Side-chain replacements in an antibody Fv directed at a Paenibacillus IDEAL domain-containing protein

The target is an IDEAL domain-containing protein from Paenibacillus, possibly a single domain of it.

Target sequence: MHRRQWLAAYEKLVLLSDEYSRRIATCKEIIEVVIGGVYRSQVNWHQETLSEIIAAILDIQYSLELKLRLIEAEKAFLARLIDRNSDNH

Starting Fv, with heavy (H:) and light (L:) chains each numbered sequentially: VH: EVQLVESGGGLVQPGGSLRLSCAASGFDFDEFFMHWVRQAPGKGLEWVGLILTNSGSTIYDPKFQDRATISADNSKNTAYLQMNSLRAEDTAVYYCARIFLFYRDYWGQGTLVTVSS VL: DIQMTQSPSSLSASVGDRVTITCRASRDIDDYLNWYQQKPGKAPKVLIYYADSLEEGVPSRFSGSGSGTDYTLTISSLQPEDFATYYCLQLYDDVSTFGQGTKVEIK

Here is the predicted structure of the unmutated complex.
Amino acid sequence: MHRRQWLAAYEKLVLLSDEYSRRIATCKEIIEVVIGGVYRSQVNWHQETLSEIIAAILDIQYSLELKLRLIEAEKAFLARLIDRNSDNH
Amino acid sequence: EVQLVESGGGLVQPGGSLRLSCAASGFDFDEFFMHWVRQAPGKGLEWVGLILTNSGSTIYDPKFQDRATISADNSKNTAYLQMNSLRAEDTAVYYCARIFLFYRDYWGQGTLVTVSS
Amino acid sequence: DIQMTQSPSSLSASVGDRVTITCRASRDIDDYLNWYQQKPGKAPKVLIYYADSLEEGVPSRFSGSGSGTDYTLTISSLQPEDFATYYCLQLYDDVSTFGQGTKVEIK
């Protein structure tokens, strides 16, 4: 019974890790858009406000990256449990 | 079987320091995480922090950030909590635990730290 | 930090009663919540993980529900062995936080 429960948990963690990866990618892409917009903009953007916005996005990104690391650690642990208990057929 | 065993508790004077140990067995210590949780007598549970043992990355509740250090020695399958500048309010049972989203937790039995003159 | 407000702080109930304990998070925690039971002198024991998943070996009279900011632990028919303190823990943020606990007394 344990192995089926562990496989179900592992599958949920895969979905969570995919979700966090997409959220991290969104942060990275928005930062690139903002930086690119500064180069292409005809409007003189307020630099201190821009720096504050980028810092806020980076804070979100770093928090998501830490959470992803925890999810990956739990995935790795469950993968080993599954392997050890798939053992002798 | 998974076991977590805390040690290093005892009587400490105010202003002193203490290092608690959490010896782990029954799983691969290298690719996982370890939480520290404490409980003052008659009070609720308080999360202190965690370590990701494969990277050494740590997260602390801000109230402990300045005076707590969590570390690990993977060759000994042991995590550590170093506490400095201890005060009477730090008197508590300290637990190490592996806390999961989708799997059962593992908790040690706890080790008592008493901060008193 | 995400604050977890747990209610009630304590309650008394008779064997067979339905007991409900709530946790409210200061922001959406996306079901990243565990429920714990702790008896005097013992380490906490997880009952429910990820808001509504019952831990193996935990009696089916325990259930978890809720979403977003509001989560509930229910004991459908209280038993004498359910005398304990109950805690929620949010695992959404990188800093985790416990609720302050609910002491359940059997009358």

All structures and binding effects described here are computed, and none comes from a measurement.

The first variant combines H:L52Q in CDR-H2 with L:D93T in CDR-L3. The starting design cannot be placed reliably on the target, so neither original residue has known contacts. With both replacements in place, the binder is predicted to bind worse. Its placement is also uncertain, leaving no structural explanation and no way to separate the two effects. The starting design remains the running best.

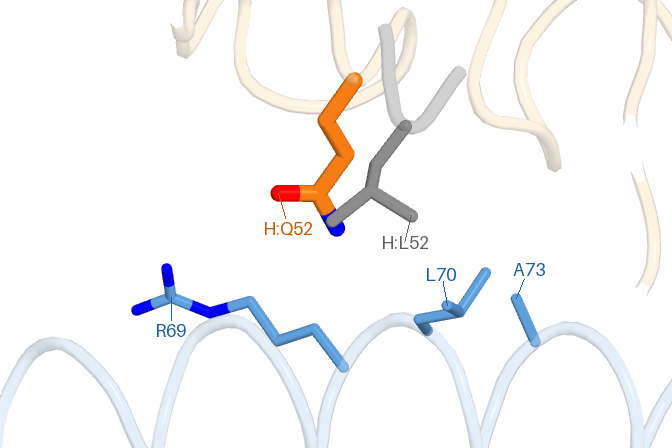
The H:L52Q site near target R69, L70 and A73, with the old side chain gray, the new one orange and target residues blue. These views use one predicted model apiece and draw its polar contacts as dashes; the discussion ignores those that don't recur across predictions.

H:Y106S removes an aromatic ring from the end of CDR-H3, again with no dependable picture of what the old residue touches. Carrying this replacement, the binder is expected to bind better than the running best. The complex now has a pose that can be interpreted, although the serine makes no consistent contact with the target. The benefit may be indirect, perhaps through the way the loop settles beside a smaller residue. H:Y106S is carried forward.

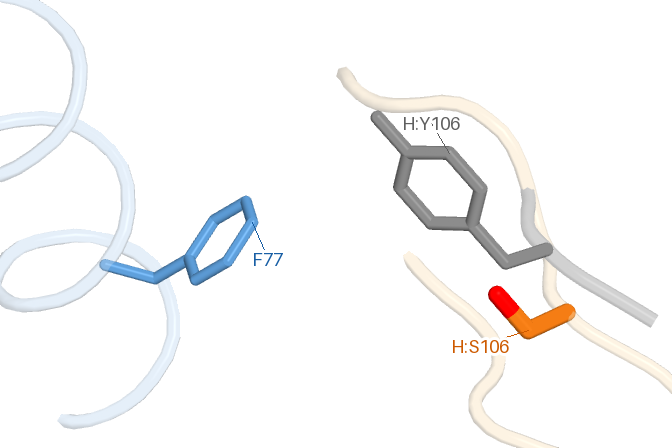
The H:Y106S site, shown with target F77.

H:F102N alters a CDR-H3 phenylalanine that lies against target A9, K12 and L13 and hydrogen bonds through its backbone to target E74. According to the model, the replacement likely diminishes binding greatly. No reliable pose remains. A small polar amide is probably a poor substitute for a ring covering alanine, leucine and the aliphatic part of a lysine. The phenylalanine is kept.

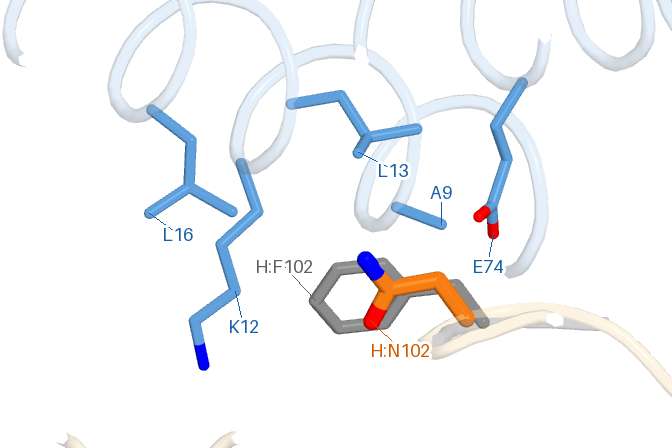
H:F102N laid onto the earlier design's pose, with target A9, K12, L13, L16 and E74.

H:I59F exchanges a CDR-H2 isoleucine, which rests on target L66, for an aromatic residue. Following this change, the target is predicted to be bound less well than by the running best. The variant cannot be positioned with confidence. Both side chains are hydrophobic, so shape is the likelier difficulty: a long, flat ring may not fit where the compact isoleucine does. The replacement is dropped.

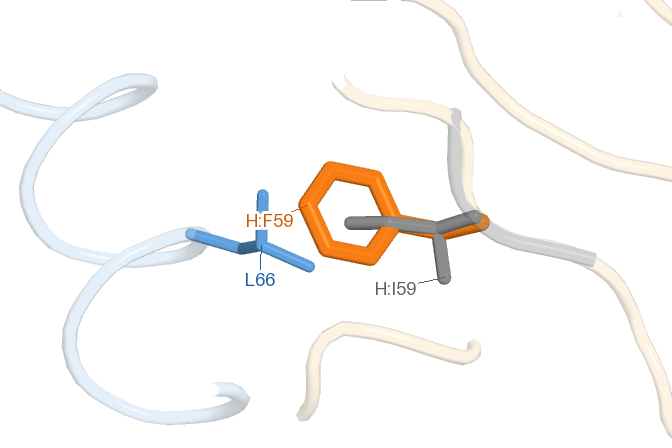
H:I59F laid onto the earlier design's pose, with target L66.

The next variant pairs H:D28I in CDR-H1 with L:L91R in CDR-L3. The aspartate forms a salt bridge with target R84, and the leucine's backbone hydrogen bonds to target K67. With these replacements in place, predicted binding falls. The pose becomes uncertain. Isoleucine cannot make the salt bridge, and arginine may bring positive charge close to the target lysine, so either could be responsible. Neither is retained.

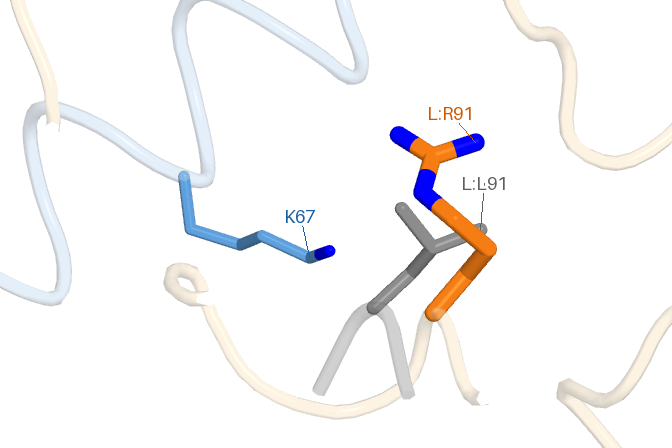
The L:L91R site, shown with target K67.

L:D93E lengthens by one methylene a CDR-L3 acid that only grazes target K67. With glutamate here, the binder plausibly binds better in the model. Contact with K67 stays marginal, so the contacts do not explain the gain, though a longer reach could place the negative charge more favorably near the lysine. L:D93E joins H:Y106S in the running best.

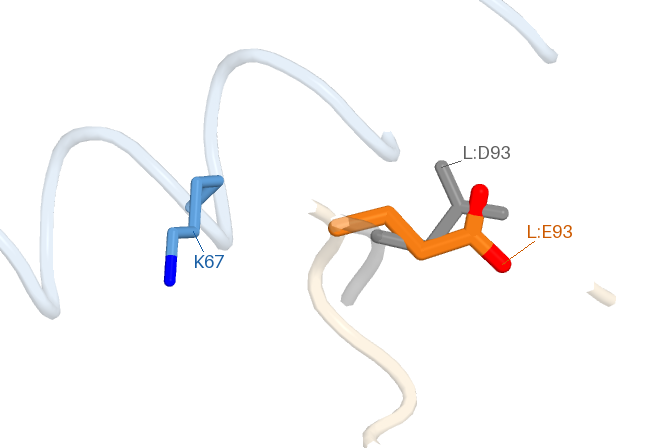
The L:D93E site, shown with target K67.

H:S57W is tested together with L:L91V. The CDR-H2 serine hydrogen bonds to target R69, while L:L91 makes its backbone bond to target K67. Carrying both replacements, the binder is predicted to bind far worse than the running best. No dependable pose is found. Tryptophan removes the hydroxyl and adds much bulk, and the beta-branched valine could shift the backbone facing K67, but their contributions cannot be told apart. Both are discarded.

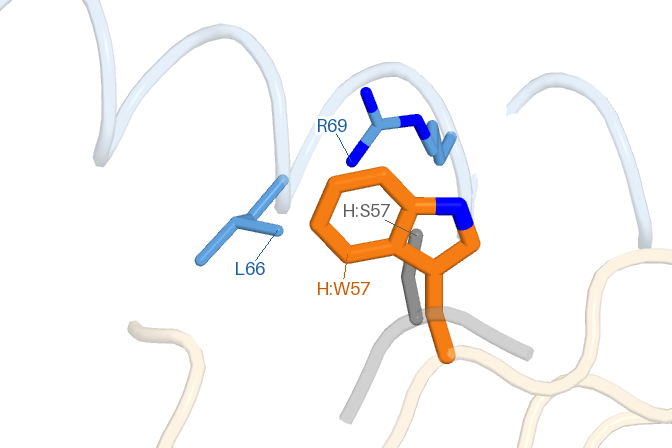
The H:S57W site, shown with target L66 and R69.

H:F100K in CDR-H3 is accompanied by L:Y49F in the light-chain framework. The phenylalanine sits against target E74 and F77, whereas the tyrosine just brushes target Q5. The model suggests that the pair sharply diminishes binding. The binder's placement is again unresolved. Losing a ring from beside F77 seems more disruptive than losing a peripheral hydroxyl, even though lysine might pair with E74, but neither replacement is tested alone. The running best is unchanged.

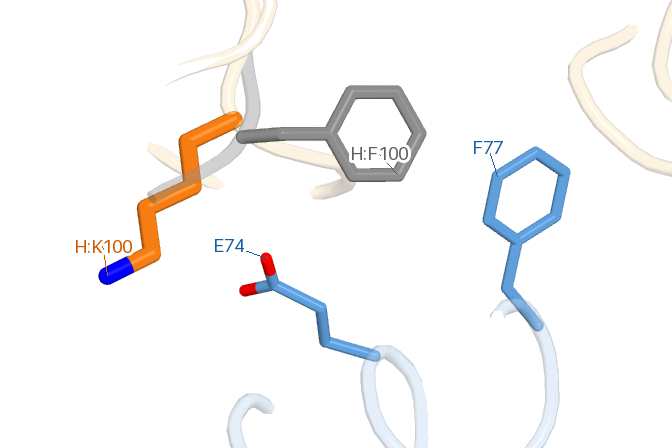
The H:F100K site, shown with target E74 and F77.

Another variant joins H:F32Y in CDR-H1 with H:L50K in CDR-H2. The phenylalanine contacts target F77, and the leucine lightly touches target L70. Following these replacements, the target is expected to be bound worse than by the running best. The tyrosine keeps the F77 contact and adds a hydrogen bond to target R80, while the lysine has no stable partner. Elsewhere, H:F102 reaches target L16 and the L:Y92 backbone bonds to target K67, but packing is lost between H:E31 and target R80, H:F33 and target A73, and H:L52 and target L70. A charge beside this hydrophobic patch may loosen it, although the tyrosine could also contribute. The pair is not kept.

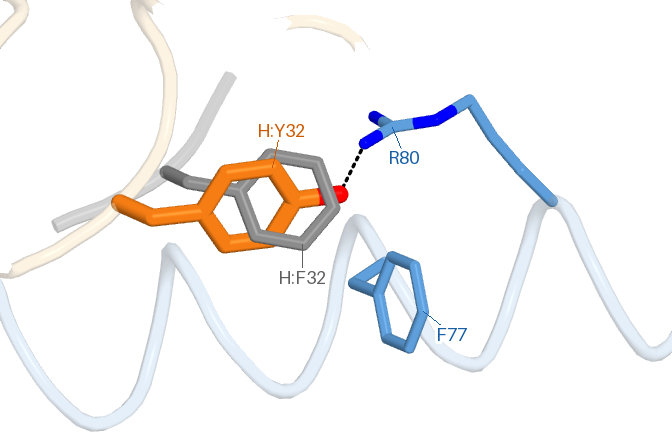
The H:F32Y site, shown with target F77 and R80.

H:L50M changes the same leucine at the edge of target L70, this time alone and to an uncharged residue. With methionine in place, predicted binding falls steeply. No trustworthy pose emerges, and so slight an original contact does not account for the size of the loss. Methionine and lysine are both unbranched and flexible, so the branched leucine may help to support the neighboring binder residues. H:L50 is retained.

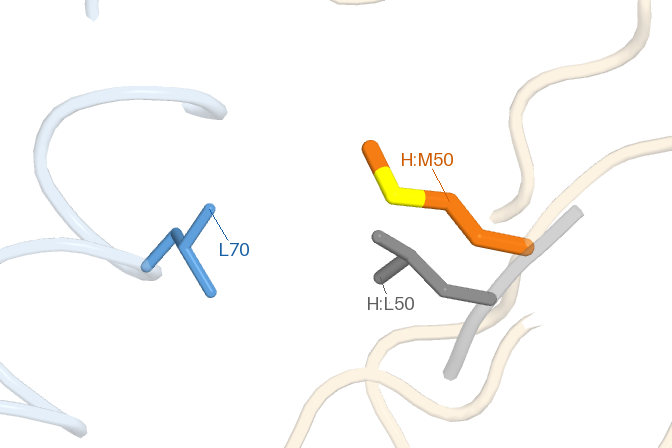
The H:L50M site, shown with target L70.

H:F102I returns to the ring that covers target A9, K12 and L13 and whose backbone bonds to target E74. With isoleucine here, the modelled binder plausibly binds much worse. As with asparagine, the pose is no longer reliable. Since both a polar and an aliphatic substitute fare poorly, hydrophobicity alone seems insufficient, and the site probably needs the length and flat face of the ring. The phenylalanine stays.

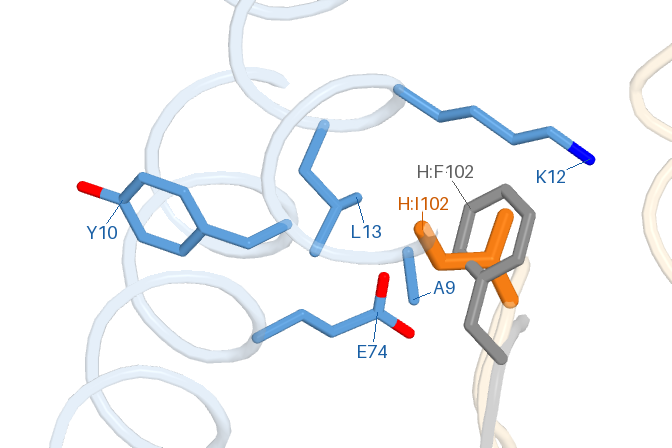
The H:F102I site, shown with target A9, Y10, K12, L13 and E74.

H:L101W enlarges the adjacent CDR-H3 residue, which engages the target through a backbone hydrogen bond to E74. Carrying tryptophan, the binder is computed to bind worse than the running best. The indole packs against target L13, K67, L70, I71 and E74, and the backbone bond survives. However, L:Y92 gives up its hydrogen bonds to target Y20 and R23 and bonds through its backbone to target K67 instead. The larger side chain may gain its contacts by displacing the light chain, and it is not carried forward.

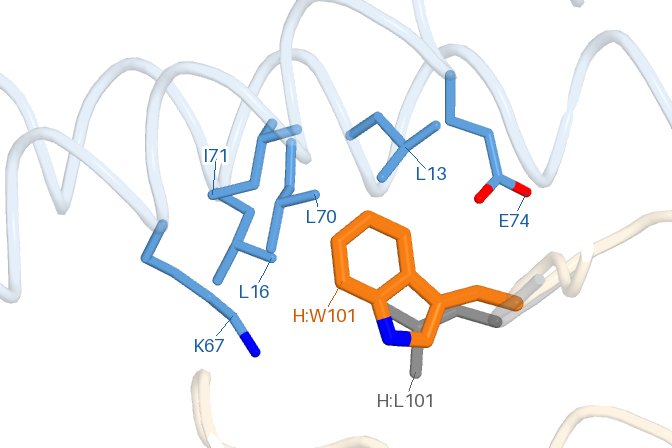
The H:L101W site, shown with target L13, L16, K67, L70, I71 and E74.

L:Y32E and L:Y92R replace tyrosines in CDR-L1 and CDR-L3 with opposite charges. L:Y32 lies against target L16, while L:Y92 hydrogen bonds to target R23 and, through its backbone, to target Y20. In the model, the pair likely enhances binding substantially. The glutamate forms a salt bridge with target K67 and both packs against and hydrogen bonds to Y20. The arginine keeps the backbone bond and adds a side-chain bond to Y20, although its charge lies close to that of R23. In addition, H:D28 gains a salt bridge with target R80, and H:F102 extends to L16. Better polar pairing around Y20 and K67 probably outweighs any repulsion, but the credit belongs to the two replacements jointly. Both enter the running best.

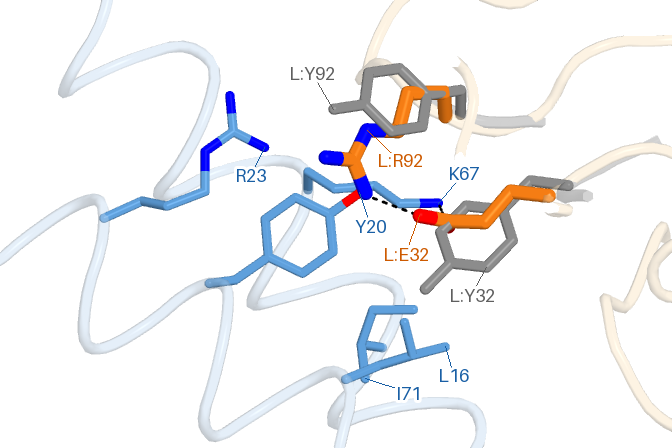
The L:Y32E and L:Y92R sites, shown with target L16, Y20, R23, K67 and I71.

H:L101I is combined with L:D94N. The leucine's backbone bonds to target E74, and the CDR-L3 aspartate rests against target S63. Following these replacements, the target is predicted to be bound less well than by the running best. Isoleucine preserves the E74 bond, and asparagine hydrogen bonds to S63 and to the backbone of target S63 and K67, while also packing against K67. On the heavy chain, however, H:D28 loses its bridge to target R80, H:F33 its contact with E74, and H:Y103 its contact with target W6. These losses may outweigh the local gains, and neither replacement is adopted.

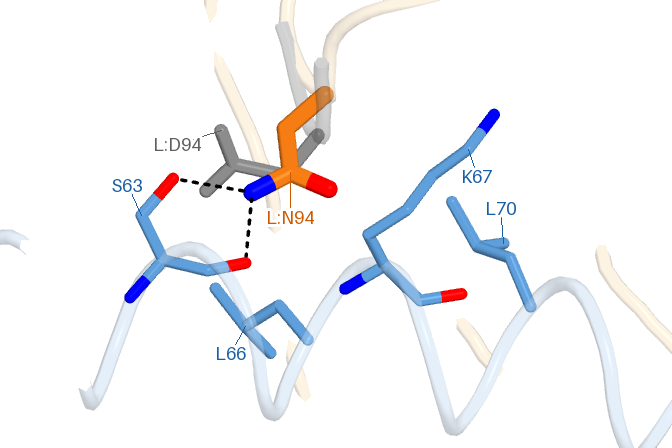
The L:D94N site, shown with target S63, L66, K67 and L70.

H:L101I is then examined alone, at the leucine whose backbone bonds to target E74. With this replacement in place, predicted binding falls. The backbone bond persists and L:R92 gains packing against target Y20, but the bridge from H:D28 to target R80 is again lost. Isoleucine thus suffices to lower the prediction, and the separate effect of L:D94N remains unclear. Together with the tryptophan result, this suggests that side-chain shape here influences how the whole Fv sits. The leucine is kept.

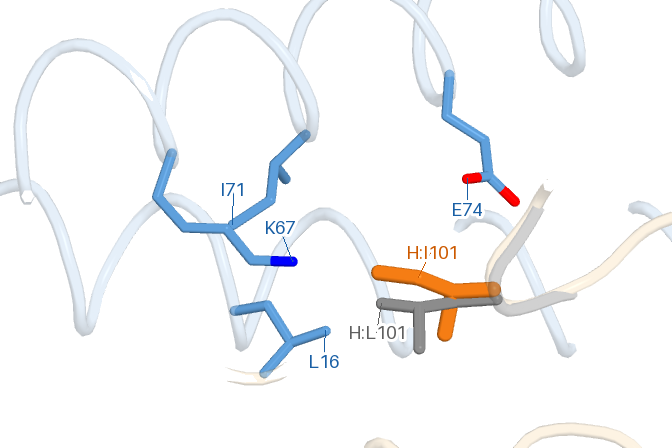
The H:L101I site, shown with target L16, K67, I71 and E74.

The best design overall carries H:Y106S, L:Y32E, L:Y92R and L:D93E. It is predicted to bind far better than the starting design, and its modelled interface is moderately confident.

Final sequence: VH: EVQLVESGGGLVQPGGSLRLSCAASGFDFDEFFMHWVRQAPGKGLEWVGLILTNSGSTIYDPKFQDRATISADNSKNTAYLQMNSLRAEDTAVYYCARIFLFYRDSWGQGTLVTVSS VL: DIQMTQSPSSLSASVGDRVTITCRASRDIDDELNWYQQKPGKAPKVLIYYADSLEEGVPSRFSGSGSGTDYTLTISSLQPEDFATYYCLQLREDVSTFGQGTKVEIK

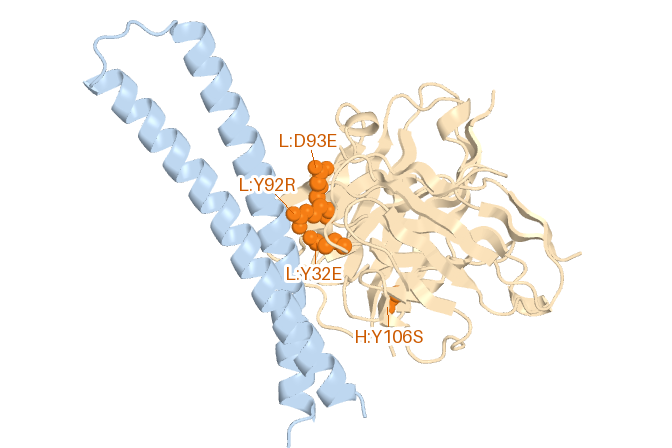
The whole final complex, with the target pale blue, the binder pale orange and side chains that differ from the start as orange spheres.

The predictions favor a binder that presents an aromatic CDR-H3 to this helical surface. H:F102 covers target A9, K12, L13 and L16, H:F100 meets target E74 and F77, and H:Y103 contacts target W6, F77 and L81, while the backbones of H:L101 and H:F102 bond to E74. Of these rings, only H:F102 is tested in isolation. The neighboring target patch of L66, R69, L70 and A73 is served by the ring of H:F33, the branched aliphatic residues H:L50, H:L52 and H:I59, and the small hydroxyl of H:S57.

Around this center, the predictions favor acids facing the target's basic residues: H:D28 toward R80 and R84, H:E31 toward R80, and L:E32, with L:E93 nearby, toward K67. Target Y20 is best served by the hydrogen-bonding pair of L:E32 and L:R92, and serine is preferred to tyrosine at H:106 despite making no lasting contact. The changes to avoid are removing the ring at H:102, reshaping the side chains at H:50, H:59 or H:101 even with other hydrophobic residues, and adding local contacts at the expense of those elsewhere in the interface.